# Side-chain replacements in a minibinder against a Bacillus NUDIX domain-containing protein

Target, a NUDIX domain-containing protein from Bacillus: MEPPLQRRKSAFISNNHEGIRFKKEEAVYEPRTGVYAVIFHPSLDQVGLIRTDCGKLFLPGGGIEGQETHEQCLVREAREEMGSAISVGAYIGSAKRYFYSTKEHKDSLSIGHFYICKKGEKMCEPTEEDHHYEWVPSEDAIGGLFHEHQSWAVREAALKKKTLHNKP

Starting minibinder, 82 residues: METTKERLIKLFKIAIEQIEKEYPINNPNQADFFKLAKKYPDEILEMLLEEIDEYEDLSDEEMAEKIFNQIFQFLYEKILEQ

This is the structural model for those sequences.
């Protein structure tokens, strides 16, 4: 598997808007890599999102397990969260989020990789009982996603899609 | 003790100051967002304050992320109106 970090020169985003608070200069951060899907509805300006029982919205996806490629991770996460196949398309970019993990009691670095994807046929029931897949208008997805770097990915993908669709 | 309103205003000002640094302009669609963010700061802040109750129980990190997402929602709508 080719490392995607080399492909993101123009799409790199650092969530460093409160740099003193988010990235500590002397801290050692443990990286955790995840892969996420931006899925557009085929005919409506809507994005497929996962809503948790507590009401938070996320992109489909999650952390890489073992030696998975990005595609393998997305296929596994789609089955777990949506119960469906997934077709992995264009790379949108990557983003970093520095935070303190209270669960693991350590400074963590979330590295997210974002792909435009298409939802495939239903294969099974999702195994994540507290996560519900739903279609959300793109503007509501941009404002409602729990993490800002996921909102960034939706905005980038939606604007690029509109530009290509409306080219002169 | 800062009130929720004081926290929101403080974090919003930081978000506006940092938006150019956080999202380098290397895509024409991103450049439009950054220009519009600087054009409408008072309107965006007013919008956030109208929904102040949604910020009451958030940590500073959660509040900062919600602020950015609301800024981007506002800007996305503004770009579509053009």
């Amino acid at each position: 598997m080719e490392p995607p970090l080399q492909r993101r020169k123009s799409a790199f985003i650092s969530n460093n808007h409160e740099g003193i608070r988010f990235k500590k200069e002397e801290a050692v951060y443990e990286p955790r890599t995840g892969v996420y899907a931006v899925i557009f509805h085929p005919s409506l300006d809507q994005v497929g999102l996962i809503r948790t029982d507590c009401g938070k919205l996320f992109l489909p996806g999650g952390g890489i397990e073992g030696q998975e490629t990005h595609e393998q991770c997305l296929v596994r996460e789609a089955r777990e969260e949506m119960g469906s196949a997934i077709s992995v398309g264009a790379y949108i970019g990557s983003a970093k989020r520095y935070f303190y993990s209270t669960k693991e009691h350590k400074d963590s670095l979330s590295i997210g990789h974002f792909y435009i994807c298409k939802k495939g046929e239903k294969m099974c029931e999702p195994t994540e009982e507290d996560h519900h897949y739903e279609w959300v208008p793109s503007e509501d997805a941009i404002g409602g996603l729990f993490h800002e770097h996921q909102s960034w990915a939706v905005r980038e993908a939606a604007l690029k899609k509109k530009t290509l669709h409306n080219k002169p | 003790m800062e009130t929720t309103k004081e926290r929101l205003i403080k974090l919003f000002k930081i978000a506006i100051e940092q938006i150019e640094k956080e999202y380098p302009i290397n895509n024409p669609n991103q450049a439009d967002f950054f220009k519009l963010a600087k054009k409408y700061p008072d309107e965006i802040l007013e919008m956030l304050l109208e929904e102040i109750d949604e910020y009451e129980d958030l940590s500073d990190e959660e509040m900062a992320e919600k602020i950015f997402n609301q800024i981007f929602q506002f800007l996305y709508e503004k770009i579509l109106e053009q």

The site centred on a largely helical stretch of the target from Ser138 to Lys162, flanked by strand residue Arg97 and the segment from Ala11 to Phe22. The starting binder met it mainly through helix 4, with further contacts from helix 2 and the loop before it. All structures and outcomes described here were computed by a predictive model, and none was tested experimentally.

Each variant carried one replacement and was compared with the parent, the best design up to that point.

## 1. Gln73→Asn

Gln73→Asn, in helix 4, ranked worse than the parent. The glutamine had hydrogen-bonded to the backbone of target Glu139 and rested against Glu139 and Gly143. The variant could not be placed reliably on the target. Asparagine keeps the amide but is one methylene shorter, so it may have lacked the reach for that bond.

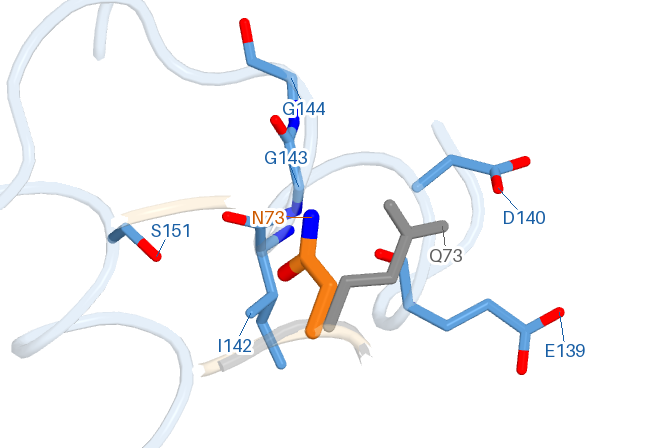
Gln73→Asn overlaid on the parent's pose near target Glu139 and Gly143, with the old side chain gray, the new one orange and target residues blue. Only one of the repeated predictions is pictured each time, with dashes for its possible hydrogen bonds; the text goes by what most predictions agree on, which may be fewer bonds.

## 2. Gln73→Leu

Gln73→Leu was predicted to bind more weakly. Leucine offers nonpolar surface, but its side chain cannot hydrogen-bond to the backbone of target Glu139. No dependable binding geometry emerged, suggesting that packing alone did not substitute for the polar contact.

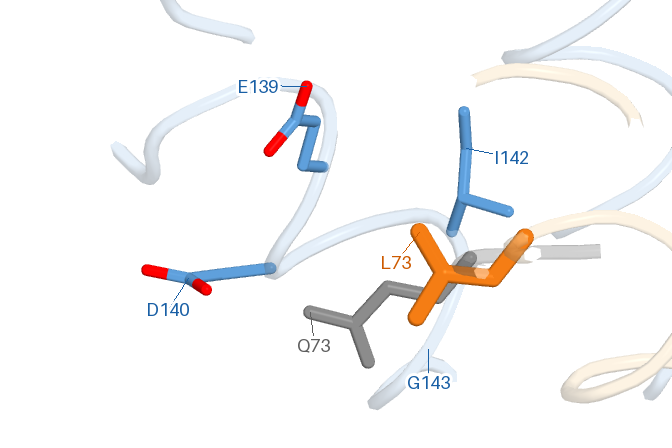
Gln73→Leu beside target Glu139, Asp140, Ile142 and Gly143.

## 3. Asn69→Trp

The calculation disfavored Asn69→Trp. This helix 4 asparagine had fitted against target Gly143 and Ser151 while hydrogen-bonding to the backbone of Leu145. The variant's placement was uncertain, but a bulky indole probably could neither fit so close to the target's main chain nor reproduce the bond.

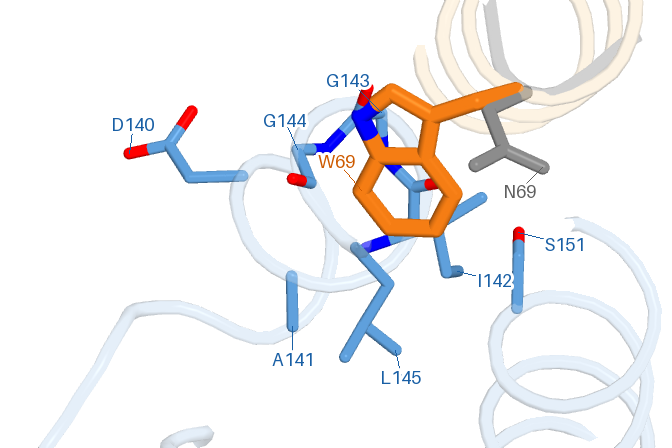
Asn69→Trp overlaid on the parent's pose near target Gly143, Leu145 and Ser151.

## 4. Glu61→Arg

With Glu61→Arg, in helix 4, the design ranked worse. The glutamate had lain against target Phe22, whereas the arginine's contacts could not be assigned with confidence. Target Arg21 and Arg97 were nearby, so reversing the charge may have introduced repulsion.

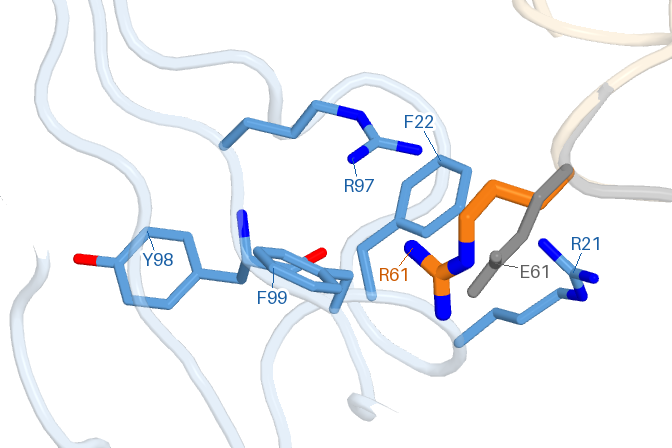
Glu61→Arg overlaid on the parent's pose near target Arg21, Phe22 and Arg97.

## 5. Glu22→Lys

Weaker binding was predicted for Glu22→Lys, in helix 1. The glutamate had only grazed target His17, and the variant had no well-defined pose. So marginal a contact did not explain the result, although a longer-range preference for negative charge was possible.

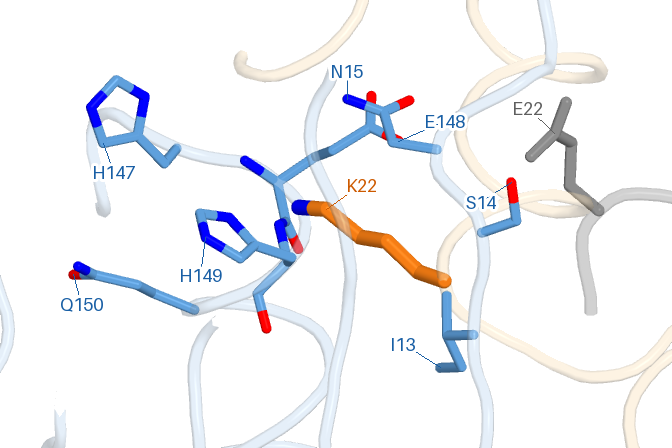
Glu22→Lys overlaid on the parent's pose near target Asn15, His147 and Glu148.

## 6. Gln73→Tyr

Gln73→Tyr ranked below the parent. No reliable arrangement replaced the glutamine's contacts with target Glu139 and Gly143. Tyrosine can donate a hydrogen bond, but from the far end of a rigid ring. Together with the asparagine and leucine variants, this suggested that the position needed a polar group at glutamine's particular reach.

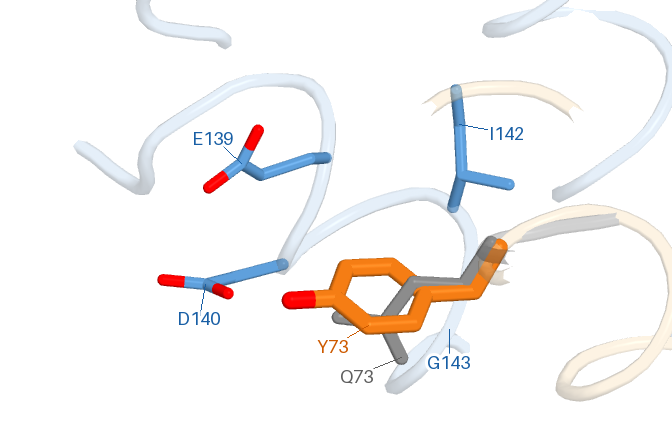
Gln73→Tyr overlaid on the parent's pose near target Glu139 and Gly143.

## 7. Glu65→Ala

Glu65→Ala, in helix 4, was disfavored. The glutamate had formed a salt bridge with target Arg97 while sitting near the like-charged Glu148. Alanine removes both the attraction and the repulsion. The variant's pose was unresolved, but losing the bridge and its associated packing probably outweighed any relief.

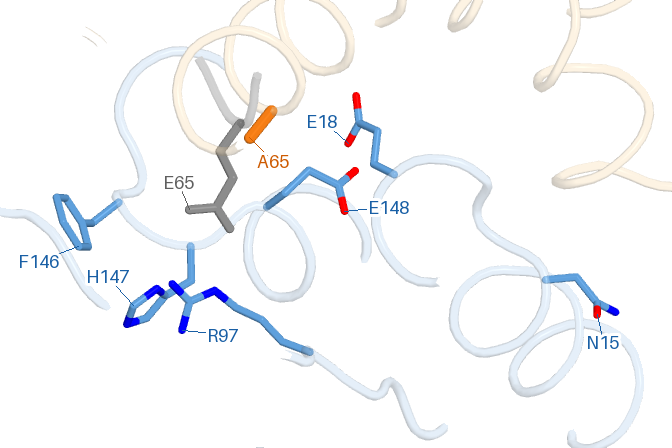
Glu65→Ala beside target Arg97, His147 and Glu148.

## 8. Leu80→Ala

Leu80→Ala weakened the predicted binding. Near the end of helix 4, the leucine had leaned on target Lys162, whose methylene chain offers nonpolar surface despite its charged tip. Alanine was probably too short to cover it, though the modelled complex was too uncertain to show this.

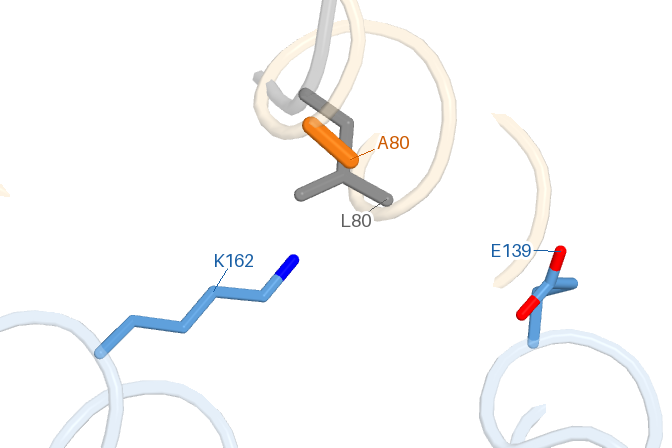
Leu80→Ala beside target Glu139 and Lys162.

## 9. Ala31→Ile

Ala31→Ile ranked better, and the variant became the parent. In the binder's loop, alanine had made no consistent target contact, whereas isoleucine reached target Leu159, plausibly burying more nonpolar surface.

Other contacts changed too. Binder Asn27 and Gln30 lost their hydrogen bonds to target Glu156, and binder Asn29 left Leu159. Binder Gln18 gained contact with target Arg21, while binder Glu22 approached the like-charged target Glu148. The benefit may therefore have reflected this wider adjustment as well.

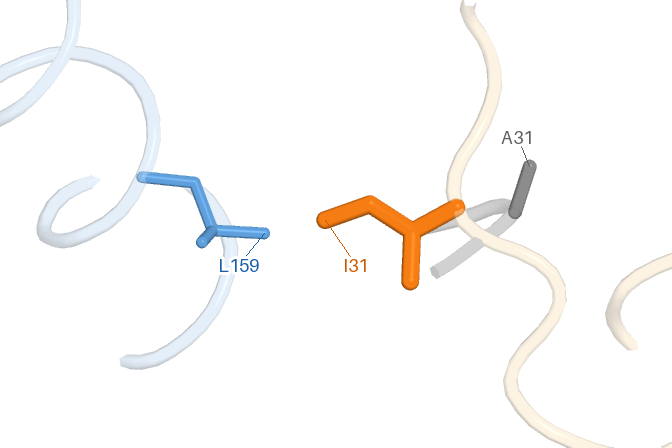
Ala31→Ile beside target Leu159.

## 10. Leu80→Ser

Leu80→Ser ranked far worse than the new parent. Leucine had packed against target Lys162, and the serine variant could not be positioned with confidence. Both small residues tried here fared worse, consistent with a need for nonpolar bulk. Their parents differed, so the larger drop could not be assigned to serine's polarity alone.

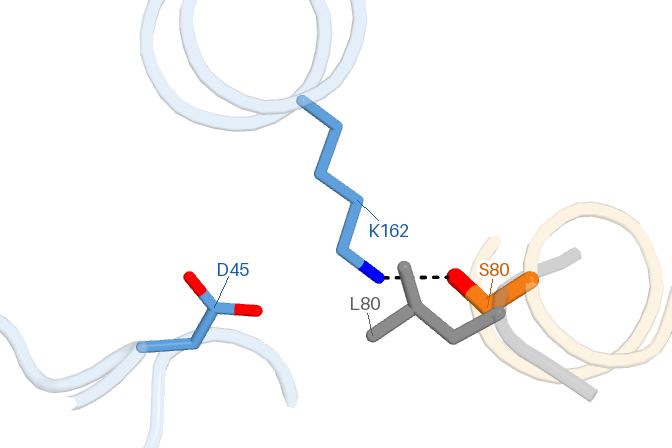
Leu80→Ser beside target Asp45 and Lys162.

## 11. Glu81→Lys

Glu81→Lys, in helix 4, was predicted to bind more weakly. The glutamate had no persistent partner, and the lysine formed a salt bridge with target Glu139. Elsewhere, binder Glu22 moved away from target Glu148, but binder Glu61 lost a salt bridge with target Arg97. The new ion pair at the edge of the site may have been worth less than the one lost.

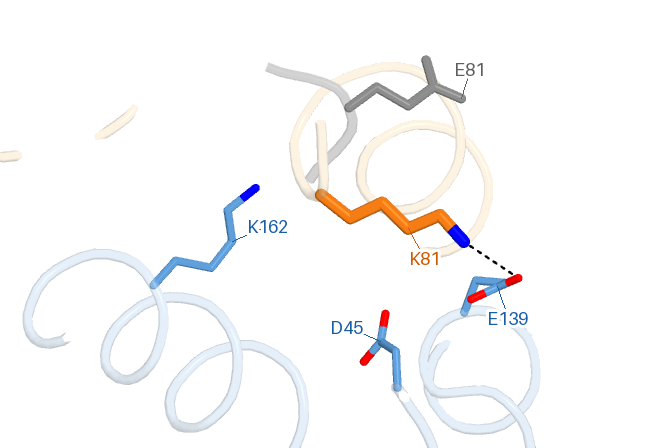
Glu81→Lys near target Asp45, Glu139 and Lys162, with the parent overlaid on the variant's pose.

## 12. Phe68→Pro

Phe68→Pro was strongly disfavored. The ring had rested against target Arg21 and Glu148, and no trustworthy pose was found without it. Proline removes that broad surface and lacks the backbone NH needed within a helix, so it probably also distorted helix 4.

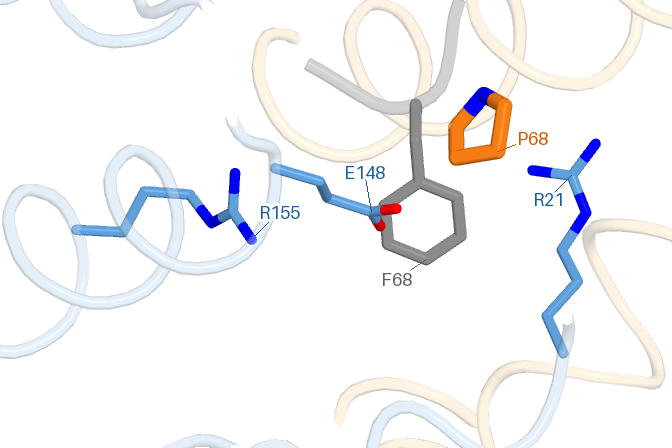
Phe68→Pro beside target Arg21, Glu148 and Arg155.

## 13. Glu65→His

Much weaker binding was predicted for Glu65→His. In this parent, the glutamate both paired with target Arg97 and hydrogen-bonded to the backbone of Glu148. The histidine's contacts were uncertain, but a mostly neutral ring cannot supply that salt bridge. As with alanine, loss of the carboxylate was the likely cause.

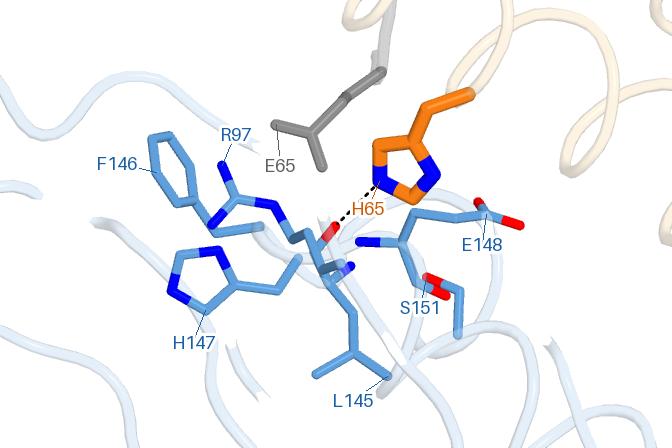
Glu65→His beside target Arg97, His147 and Glu148.

## 14. Gln18→Gly

Gln18→Gly, in helix 1, ranked worse. Contact with target Arg21 disappeared and the binder shifted. Its Glu22 gained hydrogen bonds to target His17 and Glu18 and moved away from Glu148. However, binder Tyr23 lost its hydrogen bond to target Arg155, and binder Glu61 left target Phe22. These losses, perhaps with glycine's low helix propensity, apparently outweighed the gains.

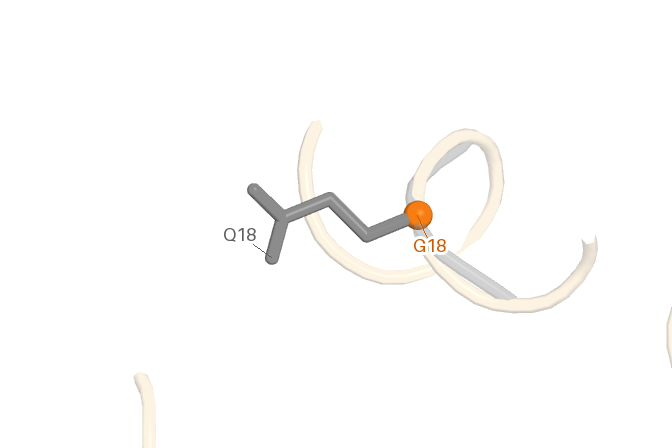
Gln18→Gly with the parent overlaid on the variant's pose and no target residue near enough to draw.

## 15. Gln70→Lys

The calculation favored Gln70→Lys, in helix 4, and it was carried forward with Ile31. A hydrogen bond to the backbone of target Gly143 gave way to packing against that residue, and binder Glu22 gained contact with target Arg21. Binder Glu61 lost its contacts with target Arg97 and Phe99, and binder Asn69 its hydrogen bond to target Ser151.

These changes did not readily explain the gain. Added positive charge may have suited an acidic binder facing several target carboxylates, although the lysine formed no salt bridge.

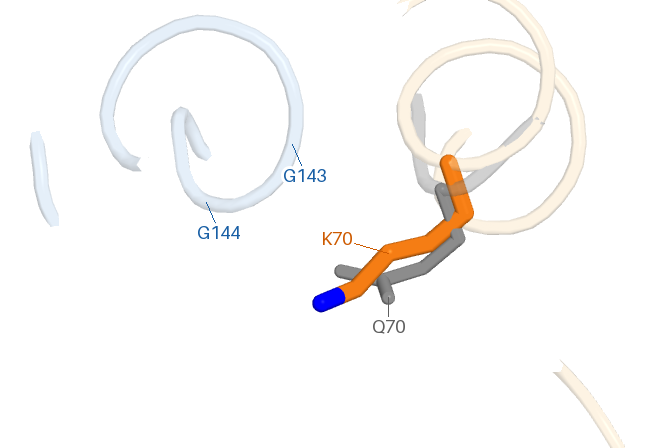
Gln70→Lys beside target Gly143 and Gly144.

## 16. Tyr76→Phe

Tyr76→Phe, in helix 4, left the ranking essentially unchanged, and the parent kept its tyrosine. Phenylalanine preserved the packing against target Ile142, Ala158 and Leu159, losing only the contact with Glu139. The ring thus appeared to do the work on this hydrophobic patch, with little help from the hydroxyl.

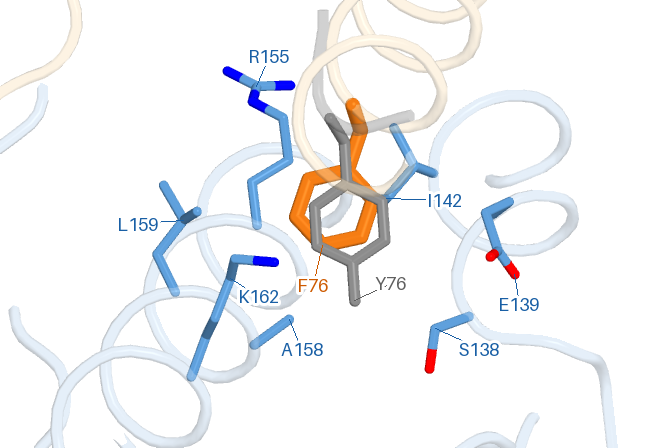
Tyr76→Phe beside target Glu139, Ile142, Ala158 and Leu159.

## 17. Phe33→Tyr

Phe33→Tyr, in helix 2, was predicted to bind far more tightly and was retained. Phenylalanine had only brushed target Leu159, while tyrosine lightly touched Ser14, Asn15 and Arg155 as well. Binder Glu22 gained a hydrogen bond to the backbone of target Glu18 and gave up its packing against Arg21. Binder Tyr23 lost a hydrogen bond to target Glu148, and binder Ile79 lost contact with target Leu159.

The hydroxyl may have suited these polar surroundings and helped seat the neighbouring binder residues, but such light contacts did not account for the size of the gain.

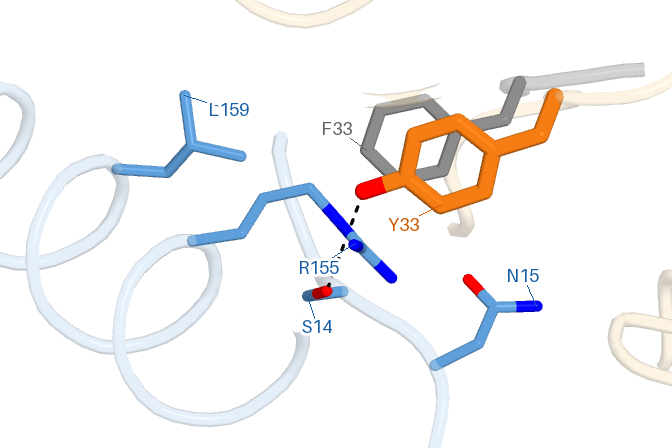
Phe33→Tyr beside target Ser14, Asn15, Arg155 and Leu159.

## The final design and the target's preferences

The best design combined Ala31→Ile, Phe33→Tyr and Gln70→Lys. It ranked far better than the start, and its interface was predicted with confidence.

Final sequence: METTKERLIKLFKIAIEQIEKEYPINNPNQIDYFKLAKKYPDEILEMLLEEIDEYEDLSDEEMAEKIFNKIFQFLYEKILEQ

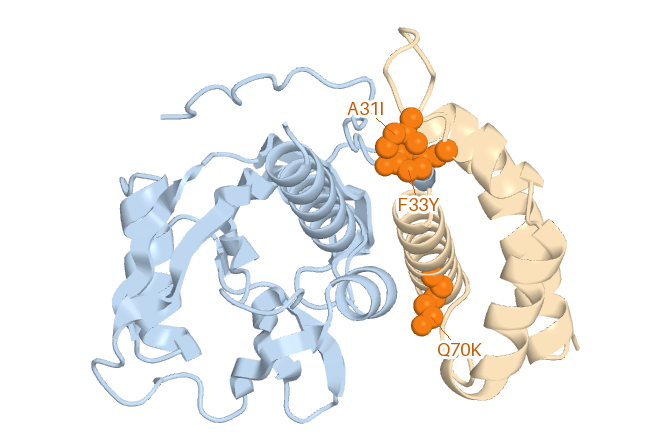
The final complex, with the target pale blue, the binder pale orange and side chains that differ from the start as orange spheres.

The predictions favored a binder helix whose polar side chains matched the target's exposed backbone and charges. Binder Glu65 supplied a carboxylate for target Arg97, while the compact amide of binder Asn69 and the longer one of Gln73 reached the backbone of target Leu145 and Glu139, respectively. Larger nonpolar groups completed this face: binder Phe68 against target Arg21 and Glu148, tyrosine or phenylalanine at 76 over target Ile142, Ala158 and Leu159, and binder Leu80 along target Lys162.

A second contact region joined binder Gln18, Glu22 and Tyr23 to the target segment from Asn15 to Arg21, with Tyr23 also meeting target Trp152 and Arg155. The calculation preferred the nonpolar bulk of isoleucine at binder position 31, which finally lay against target Phe12, along with tyrosine at 33 and lysine at 70.

It disfavored small residues at binder position 80, loss of the acid at 65, the tested substitutes for the amides at 69 and 73, and helix-weakening residues at 18 and 68. Reversing the negative charge at 22, 61 or 81 was also disfavored, even where a new salt bridge formed.